# Mutations in a nanobody against a plasmid stabilization protein

The target is a plasmid stabilization protein from Flavobacteriales.

Target sequence: MGYKLQISEAADSDITHAIAYYEHIRKGLSIDFELCLEEGYADILRTPLGYQYRYEEVRVKFIRRFPFGIHYLVEGTDIYVLSVFHTSQNPKKWTNRLSSE

Starting nanobody, numbered sequentially along the chain: QVQLVESGGGLVQTGDSLRLSCAASGRTDSLNTMGWFRQAPGKERELVAAILLRTGVTYYADFAKGRFTISRDNAKNMLYLRMSSLKPEDTAVYYCAAGPHPSFRKKAEEYDYWGQGTQVTVSS

Co-folded model of the target and the binder:
């Protein structure tokens, strides 16, 4: 049974903002962000139900190296990425929910 | 050194379905993203749908959601766009594009390789 993963318009906007931010800091840094993000998609596709709920069936996969989480829903074999958010806005709450692993 | 060749365009009626194909050949190992763009007369090329080649993750423009499906056959180096419920406003030249970025890009200048295009005309 194969899963399909689709990026929402809102998530694409989040990603575009992050790419622009990292490219501004250093040429080529945005490529590293994109690769870590793609690793996150691959991890979700391997274990779509293995990551913690945030609330209301939304799950979060945190990517390597960069302080971002992929927020997604699973409906049957379809995965919808809702947002790609920076983790800094309430780090205690955020960190506590991720420390289960 | 990537060649892209589109096929499957034509004249159809409102409500019809059509499948576009794109054959990729050459040095494709540096590609990470492929997509379909379209260009109506007097307008700029706009992204229809894109796919990340390593993961199969997809993105669709709002006008394409629910009507169009992008897919790939990696063994044959083929990219497809299945279009259903076609409308006159879908009339355009459709282009296959490919590029190196491991994320979706909406701007045509971010894609390095392009096909020659295939015309889709939807009559009322």
């Amino acid at each position: 049974m194969g899963y399909k993963l689709q990026i929402s318009e809102a998530a694409d906007s989040d990603i575009t903002h992050a790419i622009a931010y990292y490219e501004h800091i250093r040429k080529g840094l945005s490529i590293d962000f994109e690769l870590c993000l793609e690793e996150g998609y691959a991890d979700i596709l391997r274990t779509p139900l293995g990551y913690q709920y945030r609330y209301e069936e939304v799950r979060v996969k945190f990517i390597r190296r960069f302080p971002f989480g992929i927020h997604y829903l699973v409906e049957g074999t379809d995965i919808y990425v809702l947002s790609v958010f920076h983790t800094s806005q309430n780090p205690k709450k955020w960190t506590n929910r991720l420390s289960s692993e | 050194q990537v060649q892209l060749v589109e096929s499957g365009g034509g004249l159809v009626q409102t409500g019809d379905s059509l499948r576009l194909s794109c054959a990729a050949s050459g040095r494709t190992d540096s590609l990470n993203t492929m997509g379909w763009f379209r260009q109506a007369p007097g307008k700029e090329r706009e992204l229809v749908a894109a796919i990340l080649l390593r993961t199969g993750v997809t993105y669709y423009a709002d006008f394409a959601k629910g009507r169009f499906t992008i897919s790939r056959d990696n063994a044959k180096n083929m990219l497809y766009l299945r279009m259903s419920s076609l409308k006159p406003e879908d009339t355009a030249v459709y282009y296959c594009a490919a590029g190196p970025h491991p994320s979706f890009r909406k701007k045509a200048e971010e894609y390095d390789y392009w096909g020659q295009g295939t015309q889709v005309t939807v009559s009322s």

Structures and outcomes alike are computed rather than measured, with each effect drawn from a comparison of predicted interfaces.

1. R54Y/T55L changes two neighbors in the binder's CDR2. In the starting design, which is the first baseline, both rest against target E38, and T55 also meets target A42. The variant ranks worse. L55 spreads along the target helix to reach Y41 and L45, but Y54 finds no lasting partner. Losing a positive charge beside the glutamate may cost more than the added packing returns.

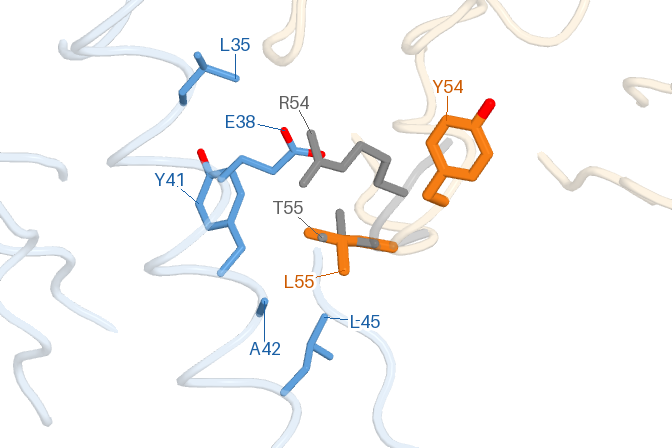
R54Y/T55L near target E38, Y41, A42 and L45, with old side chains in gray, new ones in orange and target residues in blue. Throughout, dashed lines are the polar contacts of just the one model drawn; only those that persist from model to model count as bonds in the text.

2. V57F/P102H alters two hydrophobic contacts: V57 in CDR2 sits among target L5, I7 and Y41, while P102 in CDR3 lies against target E34 and L35. The result is a far poorer predicted binder, with no reliable placement on the target. A phenyl ring may be too large for the valine's niche, though the histidine could also be responsible.

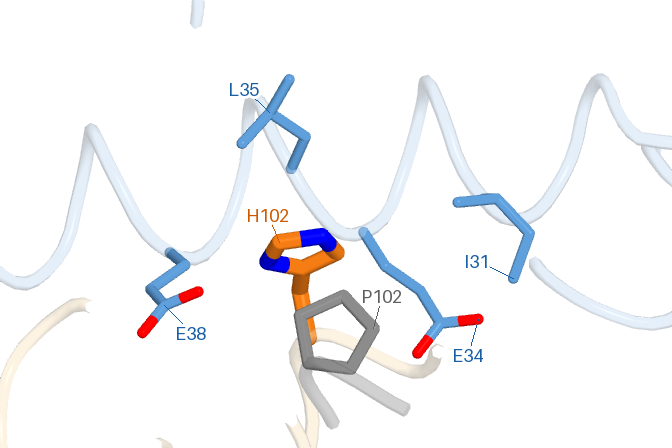
P102H beside target I31, E34, L35 and E38.

3. L52N/R54H replaces the CDR2 leucine that touches target Y41 and the arginine that touches target E38. The pair is predicted to diminish binding. N52 hydrogen-bonds to E38, which H54 only grazes, and binder T58 and S103 pick up hydrogen bonds of their own. These gains apparently fail to repay the lost nonpolar contact and charge, perhaps because polar groups must shed water before they can pair.

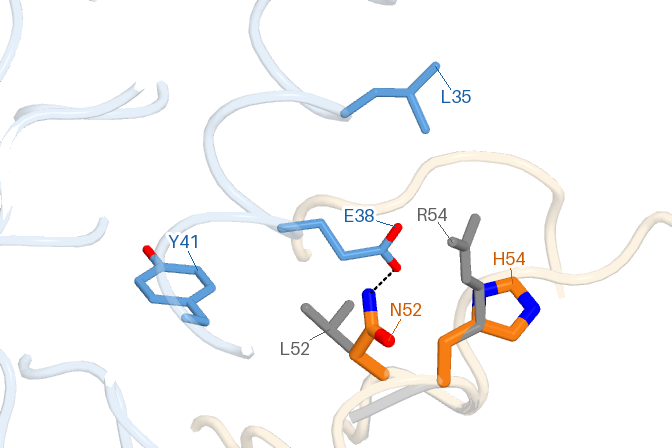
L52N/R54H with target L35, E38 and Y41.

4. G56R/S103Q enlarges two small residues. G56 in CDR2 only brushes target L5, while S103 in CDR3 lies against target E34 and hydrogen-bonds to it. The variant ranks better, and both mutations enter the baseline. Q103 holds E34 through its backbone, reaches target I15 and I19, and both touches and hydrogen-bonds to target Y41. R56 has no stable contact. The glutamine's reach is a plausible explanation, but the arginine's charge may also suit this acidic surface, and the two effects are not separated.

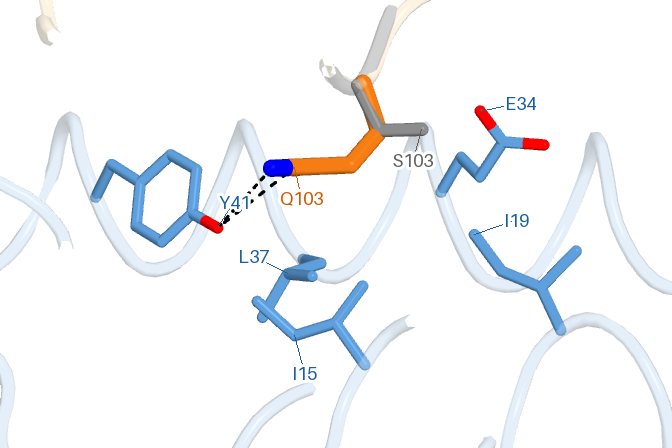
S103Q among target I15, I19, E34, L37 and Y41.

5. V57L/R105Y lengthens the side chain lodged among target L5, I7 and Y41, and replaces the CDR3 arginine that forms a salt bridge with target E34. It ranks far worse than the new baseline. The modelled complex is too uncertain to show contacts. Tyrosine cannot supply the arginine's charge, and leucine may fit poorly where the more compact valine sits.

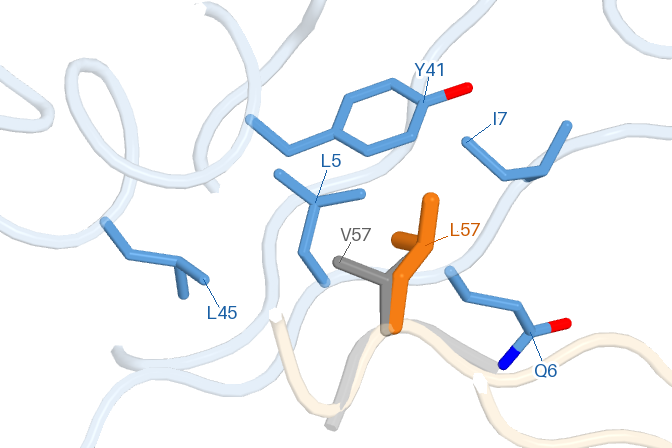
V57L overlaid on the baseline pose, near target L5, I7, Y41 and L45.

6. Y59I/F104A exchanges two aromatic residues for aliphatic ones. Y59 in CDR2 contacts target E9 and D12, hydrogen-bonding to E9, and F104 in CDR3 leans on target I7. Together the mutations are predicted to diminish binding greatly. I59 touches I7 and D12 but offers no hydrogen bond, and A104 scarcely reaches D12. Although binder D62 and K106 gain some packing, removing both rings probably leaves this region underfilled.

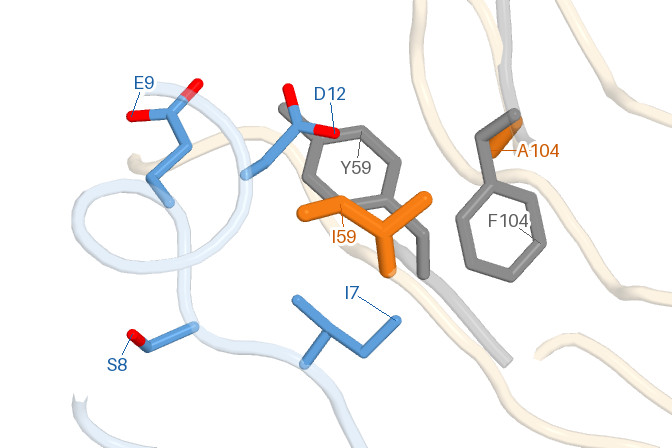
Y59I/F104A beside target I7, S8, E9 and D12.

7. In L52P/F104Y, the leucine being replaced touches target E38 and Y41 in the baseline, and the phenylalanine touches target I7. This is a much poorer predicted binder, for which no dependable arrangement emerges. Proline removes a backbone NH and may distort the start of CDR2, while the tyrosine hydroxyl needs room and a polar partner. Either could account for the loss.

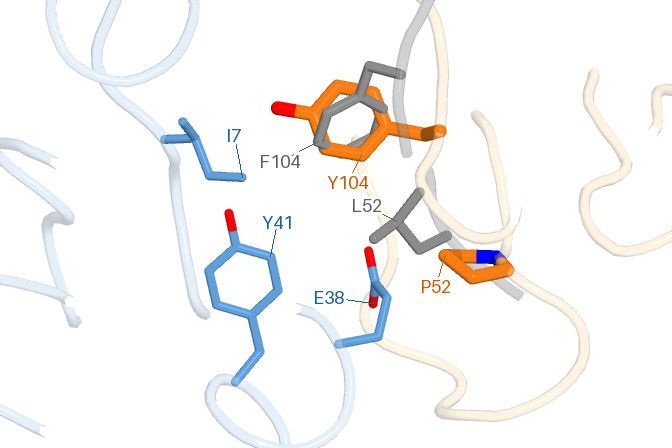
L52P/F104Y with target I7, E38 and Y41.

8. Y59E/F104Y puts an acid in place of the tyrosine beside target E9 and D12, and again adds a hydroxyl to the ring on target I7. The variant ranks far worse. The nanobody adopts a different pose, in which neither new residue keeps hold of the target. Repulsion between binder E59 and the target's carboxylates is a reasonable suspect, though Y104 may contribute.

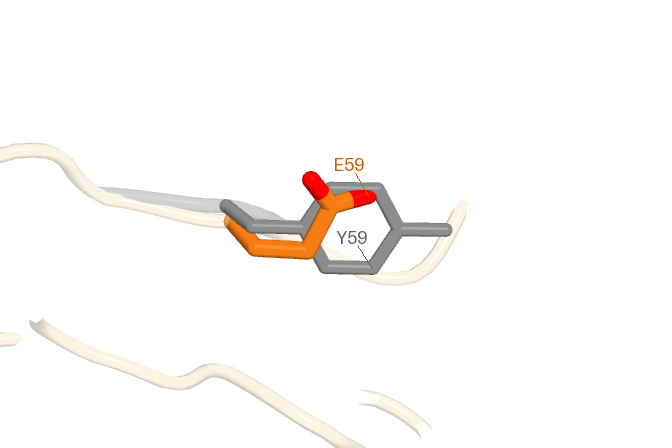
Y59E, with the baseline binder overlaid on the variant's pose.

9. T55V/Y59N changes two hydrogen-bonding residues of CDR2: in the baseline, T55 bonds to target E38 and Y59 to target E9. A far poorer predicted binder results. V55 touches target E38 and A42 without a hydrogen bond, and N59 only skims target I7 and D12. Binder R56 gains a bond to the backbone of target Y3, while Q103 loses its backbone bond to target E34. The likely cost is the loss of polar contacts and of a ring whose bulk nothing replaces.

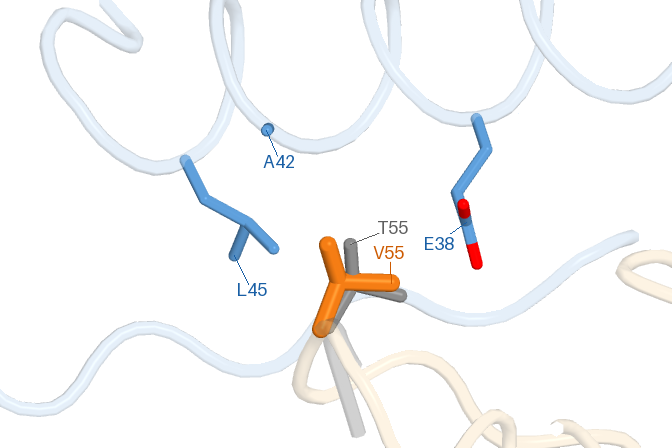
T55V next to target E38, A42 and L45.

10. T55P/R105N replaces the threonine hydrogen-bonded to target E38 and the arginine paired with target E34. It is predicted to diminish binding sharply, and the nanobody cannot be placed with confidence. The two glutamates lie a turn apart on one helix, so the variant plausibly loosens neighboring attachments at once. Proline may also strain the CDR2 turn.

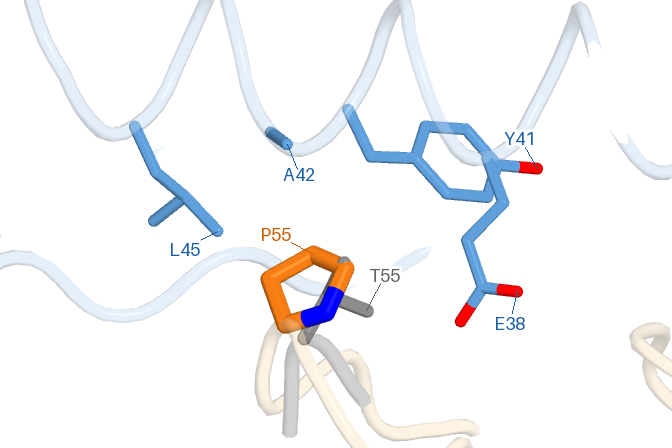
T55P superimposed on the baseline pose, with target E38, Y41, A42 and L45.

11. V57P/R105Y returns to the valine among target L5, I7 and Y41 and to the salt bridge with target E34. The variant ranks far worse and yields no trustworthy complex. Besides the lost charge, proline could disturb the adjacent binder T58, whose backbone pairs with the target strand at L5 and I7.

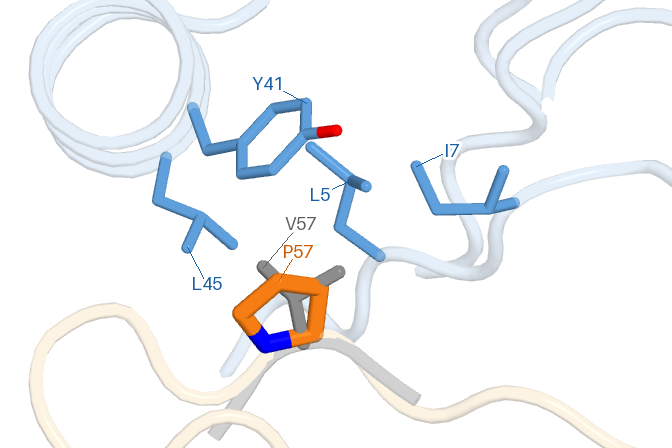
V57P placed on the baseline pose, among target L5, I7, Y41 and L45.

12. P102N/K106H acts on CDR3, where P102 rests on target E34 and L35 and K106 forms salt bridges with target E9 and D12. It is a much poorer predicted binder. Its position on the target is unresolved, so any explanation rests on chemistry: histidine is mostly uncharged at neutral pH, and asparagine lacks proline's rigidity and nonpolar surface.

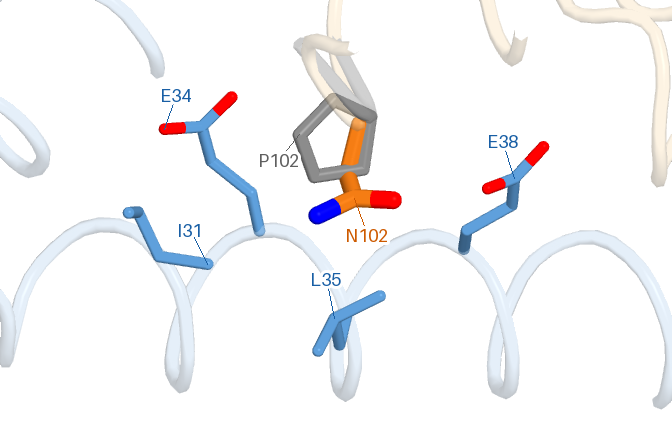
P102N overlaid on the baseline pose, beside target I31, E34, L35 and E38.

13. P102L/Q103S swaps the proline on target E34 and L35 for leucine, and reverts the glutamine that spans target I15, I19, E34 and Y41. The variant ranks about the same, and the baseline is kept. L102 meets the same partners as the proline, while S103 confines itself to E34, bonding through both side chain and backbone. Either leucine offsets the shorter reach of serine, or the glutamine matters less than its contacts suggest.

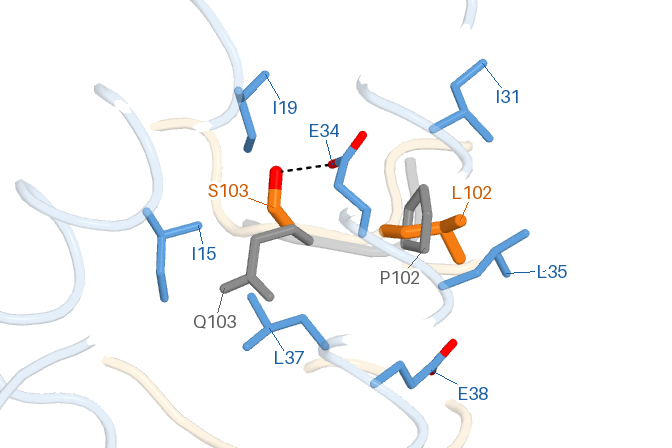
P102L/Q103S with target I15, I19, E34 and L35.

14. T58V/F104Y changes the CDR2 threonine whose backbone pairs with target L5 and I7, along with the phenylalanine on I7. The combination is predicted to diminish binding greatly. Yet V58 keeps the pairing and adds contact with target Q6, and Y104 stays on I7 while hydrogen-bonding to target D12. These contacts do not explain the result. Every variant with Y104 has fared badly, but always alongside another mutation.

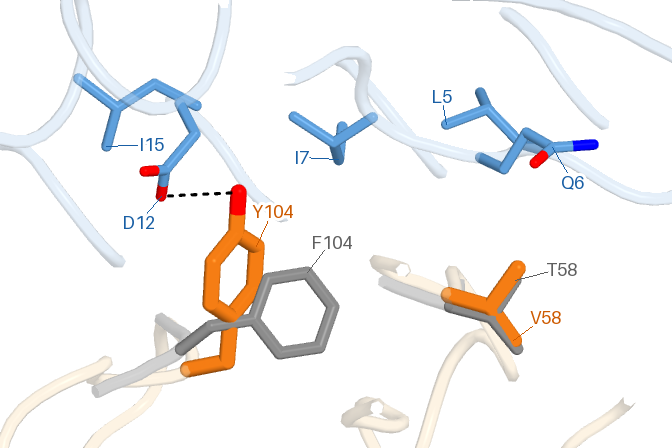
T58V/F104Y near target L5, Q6, I7 and D12.

15. T58S/K106D trims the same strand-pairing threonine and reverses the charge of the lysine that bridges to target E9 and D12. It ranks far worse, with no convincing docked structure. An aspartate facing two target carboxylates is the likelier cause, although serine also favors a strand conformation less than threonine does.

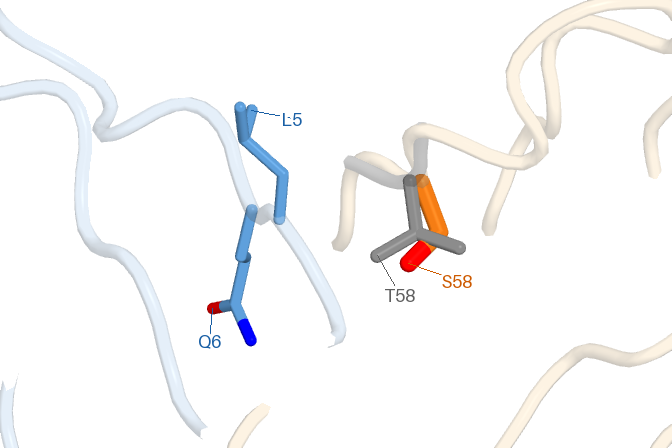
T58S superimposed on the baseline pose, beside target L5 and Q6.

16. T55L/T58I makes two CDR2 threonines hydrophobic. T55 hydrogen-bonds to target E38, and T58 pairs with the target strand. The variant is a poorer predicted binder. L55 covers target E38, A42 and L45, I58 retains the pairing and touches target K4, and binder R56 adds a backbone bond to target L5. As in the first variant, broader packing by L55 brings no net gain, perhaps because a small polar side chain better suits the glutamate.

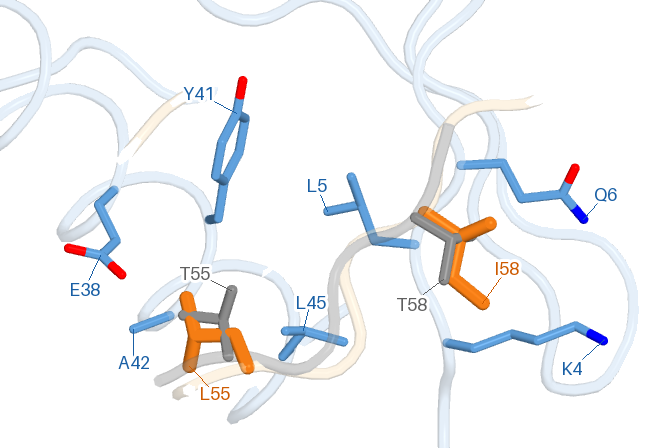
T55L/T58I with target K4, L5, E38, A42 and L45.

17. R54N/P102I replaces an arginine that only grazes target E38 in the baseline, and the proline on target E34 and L35. This pair ranks worse. N54 hydrogen-bonds to E38, I102 extends the proline's contacts to E38, and binder Q103 gains target L37, so the contacts give no clear reason. All the variants that remove R54 rank lower, which suggests that its charge may help even without close contact.

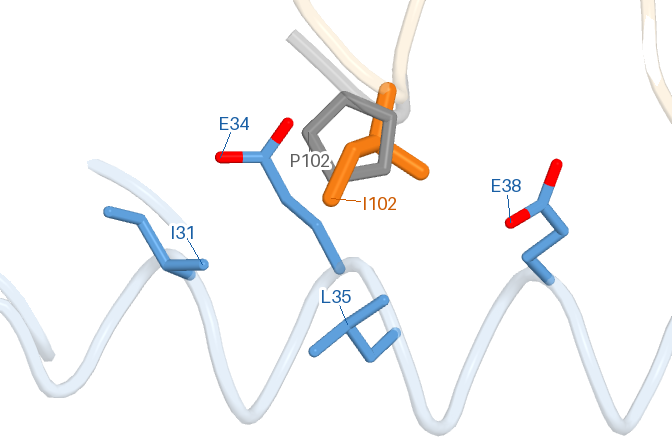
P102I against target I31, E34, L35 and E38.

18. Y59G/F104W removes the side chain that contacts target E9 and D12 and enlarges the ring on target I7. The pair is predicted to boost binding, and both mutations join the baseline. W104 lies against I7 and D12 and hydrogen-bonds to D12, while G59 hardly meets I7. Binder P102 gains contact with target I31 and binder D62 with E9, although K106 loses its salt bridge to D12. The mutations may be complementary, with glycine freeing room for an indole that supplies both bulk and a hydrogen-bond donor. Neither is tested alone.

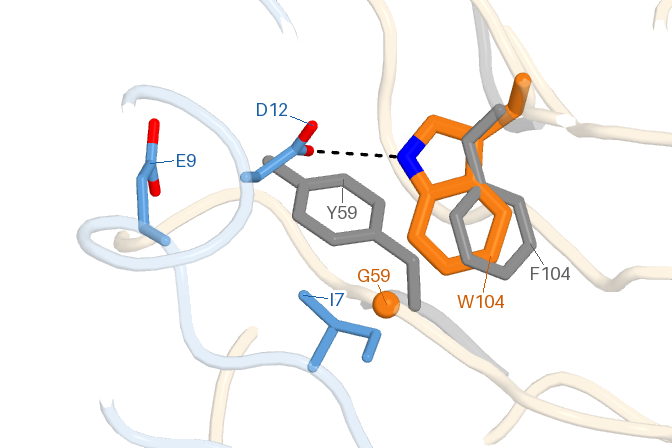
Y59G/F104W beside target I7, E9 and D12.

19. L52W/R105K enlarges the leucine on target Y41 and substitutes lysine for the arginine that now forms salt bridges with both target E23 and E34. The variant ranks far worse and settles into no reliable pose. Tryptophan may crowd the target helix, or lysine, despite its charge, may be unable to span two glutamates as the broad guanidinium group does.

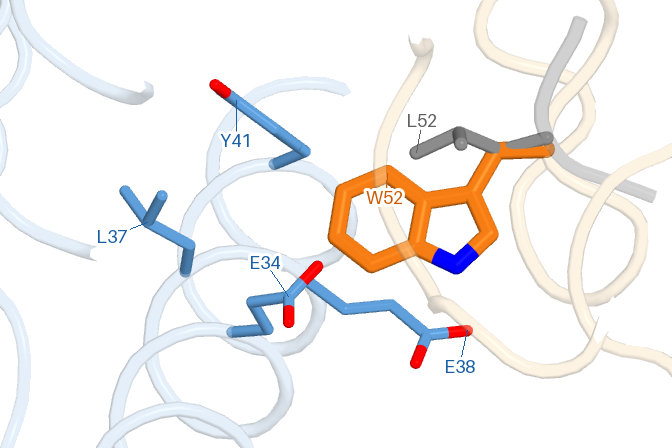
L52W near target E34, L37, E38 and Y41.

The best design overall is variant 18, which carries G56R/Y59G/S103Q/F104W and ranks far better than the starting nanobody, with a confidently predicted interface.

Final sequence: QVQLVESGGGLVQTGDSLRLSCAASGRTDSLNTMGWFRQAPGKERELVAAILLRTRVTGYADFAKGRFTISRDNAKNMLYLRMSSLKPEDTAVYYCAAGPHPQWRKKAEEYDYWGQGTQVTVSS

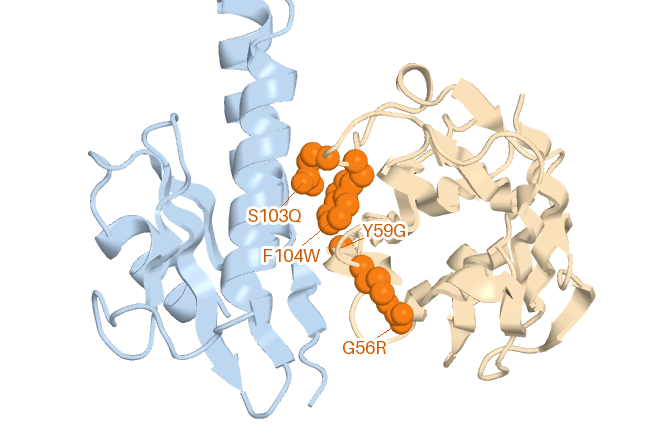
The final complex, with the target in pale blue, the binder in pale orange and the side chains that differ from the start as orange spheres.

The predictions favor a binder that pairs with the target's strand, covers the adjoining hydrophobic surface and brings positive charge to the surrounding acids. In CDR2, the backbone of T58 pairs with target L5 and I7, a compact V57 fits among target L5, I7 and Y41, and a medium-sized L52 rests on Y41. Beside target E38, the preferred designs keep a small polar T55 and a basic R54.

In CDR3, the predictions favor a nonpolar residue at 102 against target L35: proline, or leucine when accompanied by S103. Glutamine at 103 reaches target I15, I19 and Y41, though its benefit is not separated from that of R56. Tryptophan at 104, together with glycine at 59, covers target I7 and bonds to target D12. Arginine at 105 serves target E23 and E34, and lysine at 106 stays beside D12.

Because the mutations all come in pairs, the warnings are inferences. The predictions disfavor removing the positive charges at binder positions 54, 105 and 106, placing acids opposite target E9 and D12, enlarging binder L52 or V57, and putting proline into CDR2. They also go against variants that replace binder T55 or T58, carry Y104, or drop the ring at 59 without tryptophan at 104. Extra contacts alone are a poor guide, since several variants gain them and are still poorer predicted binders.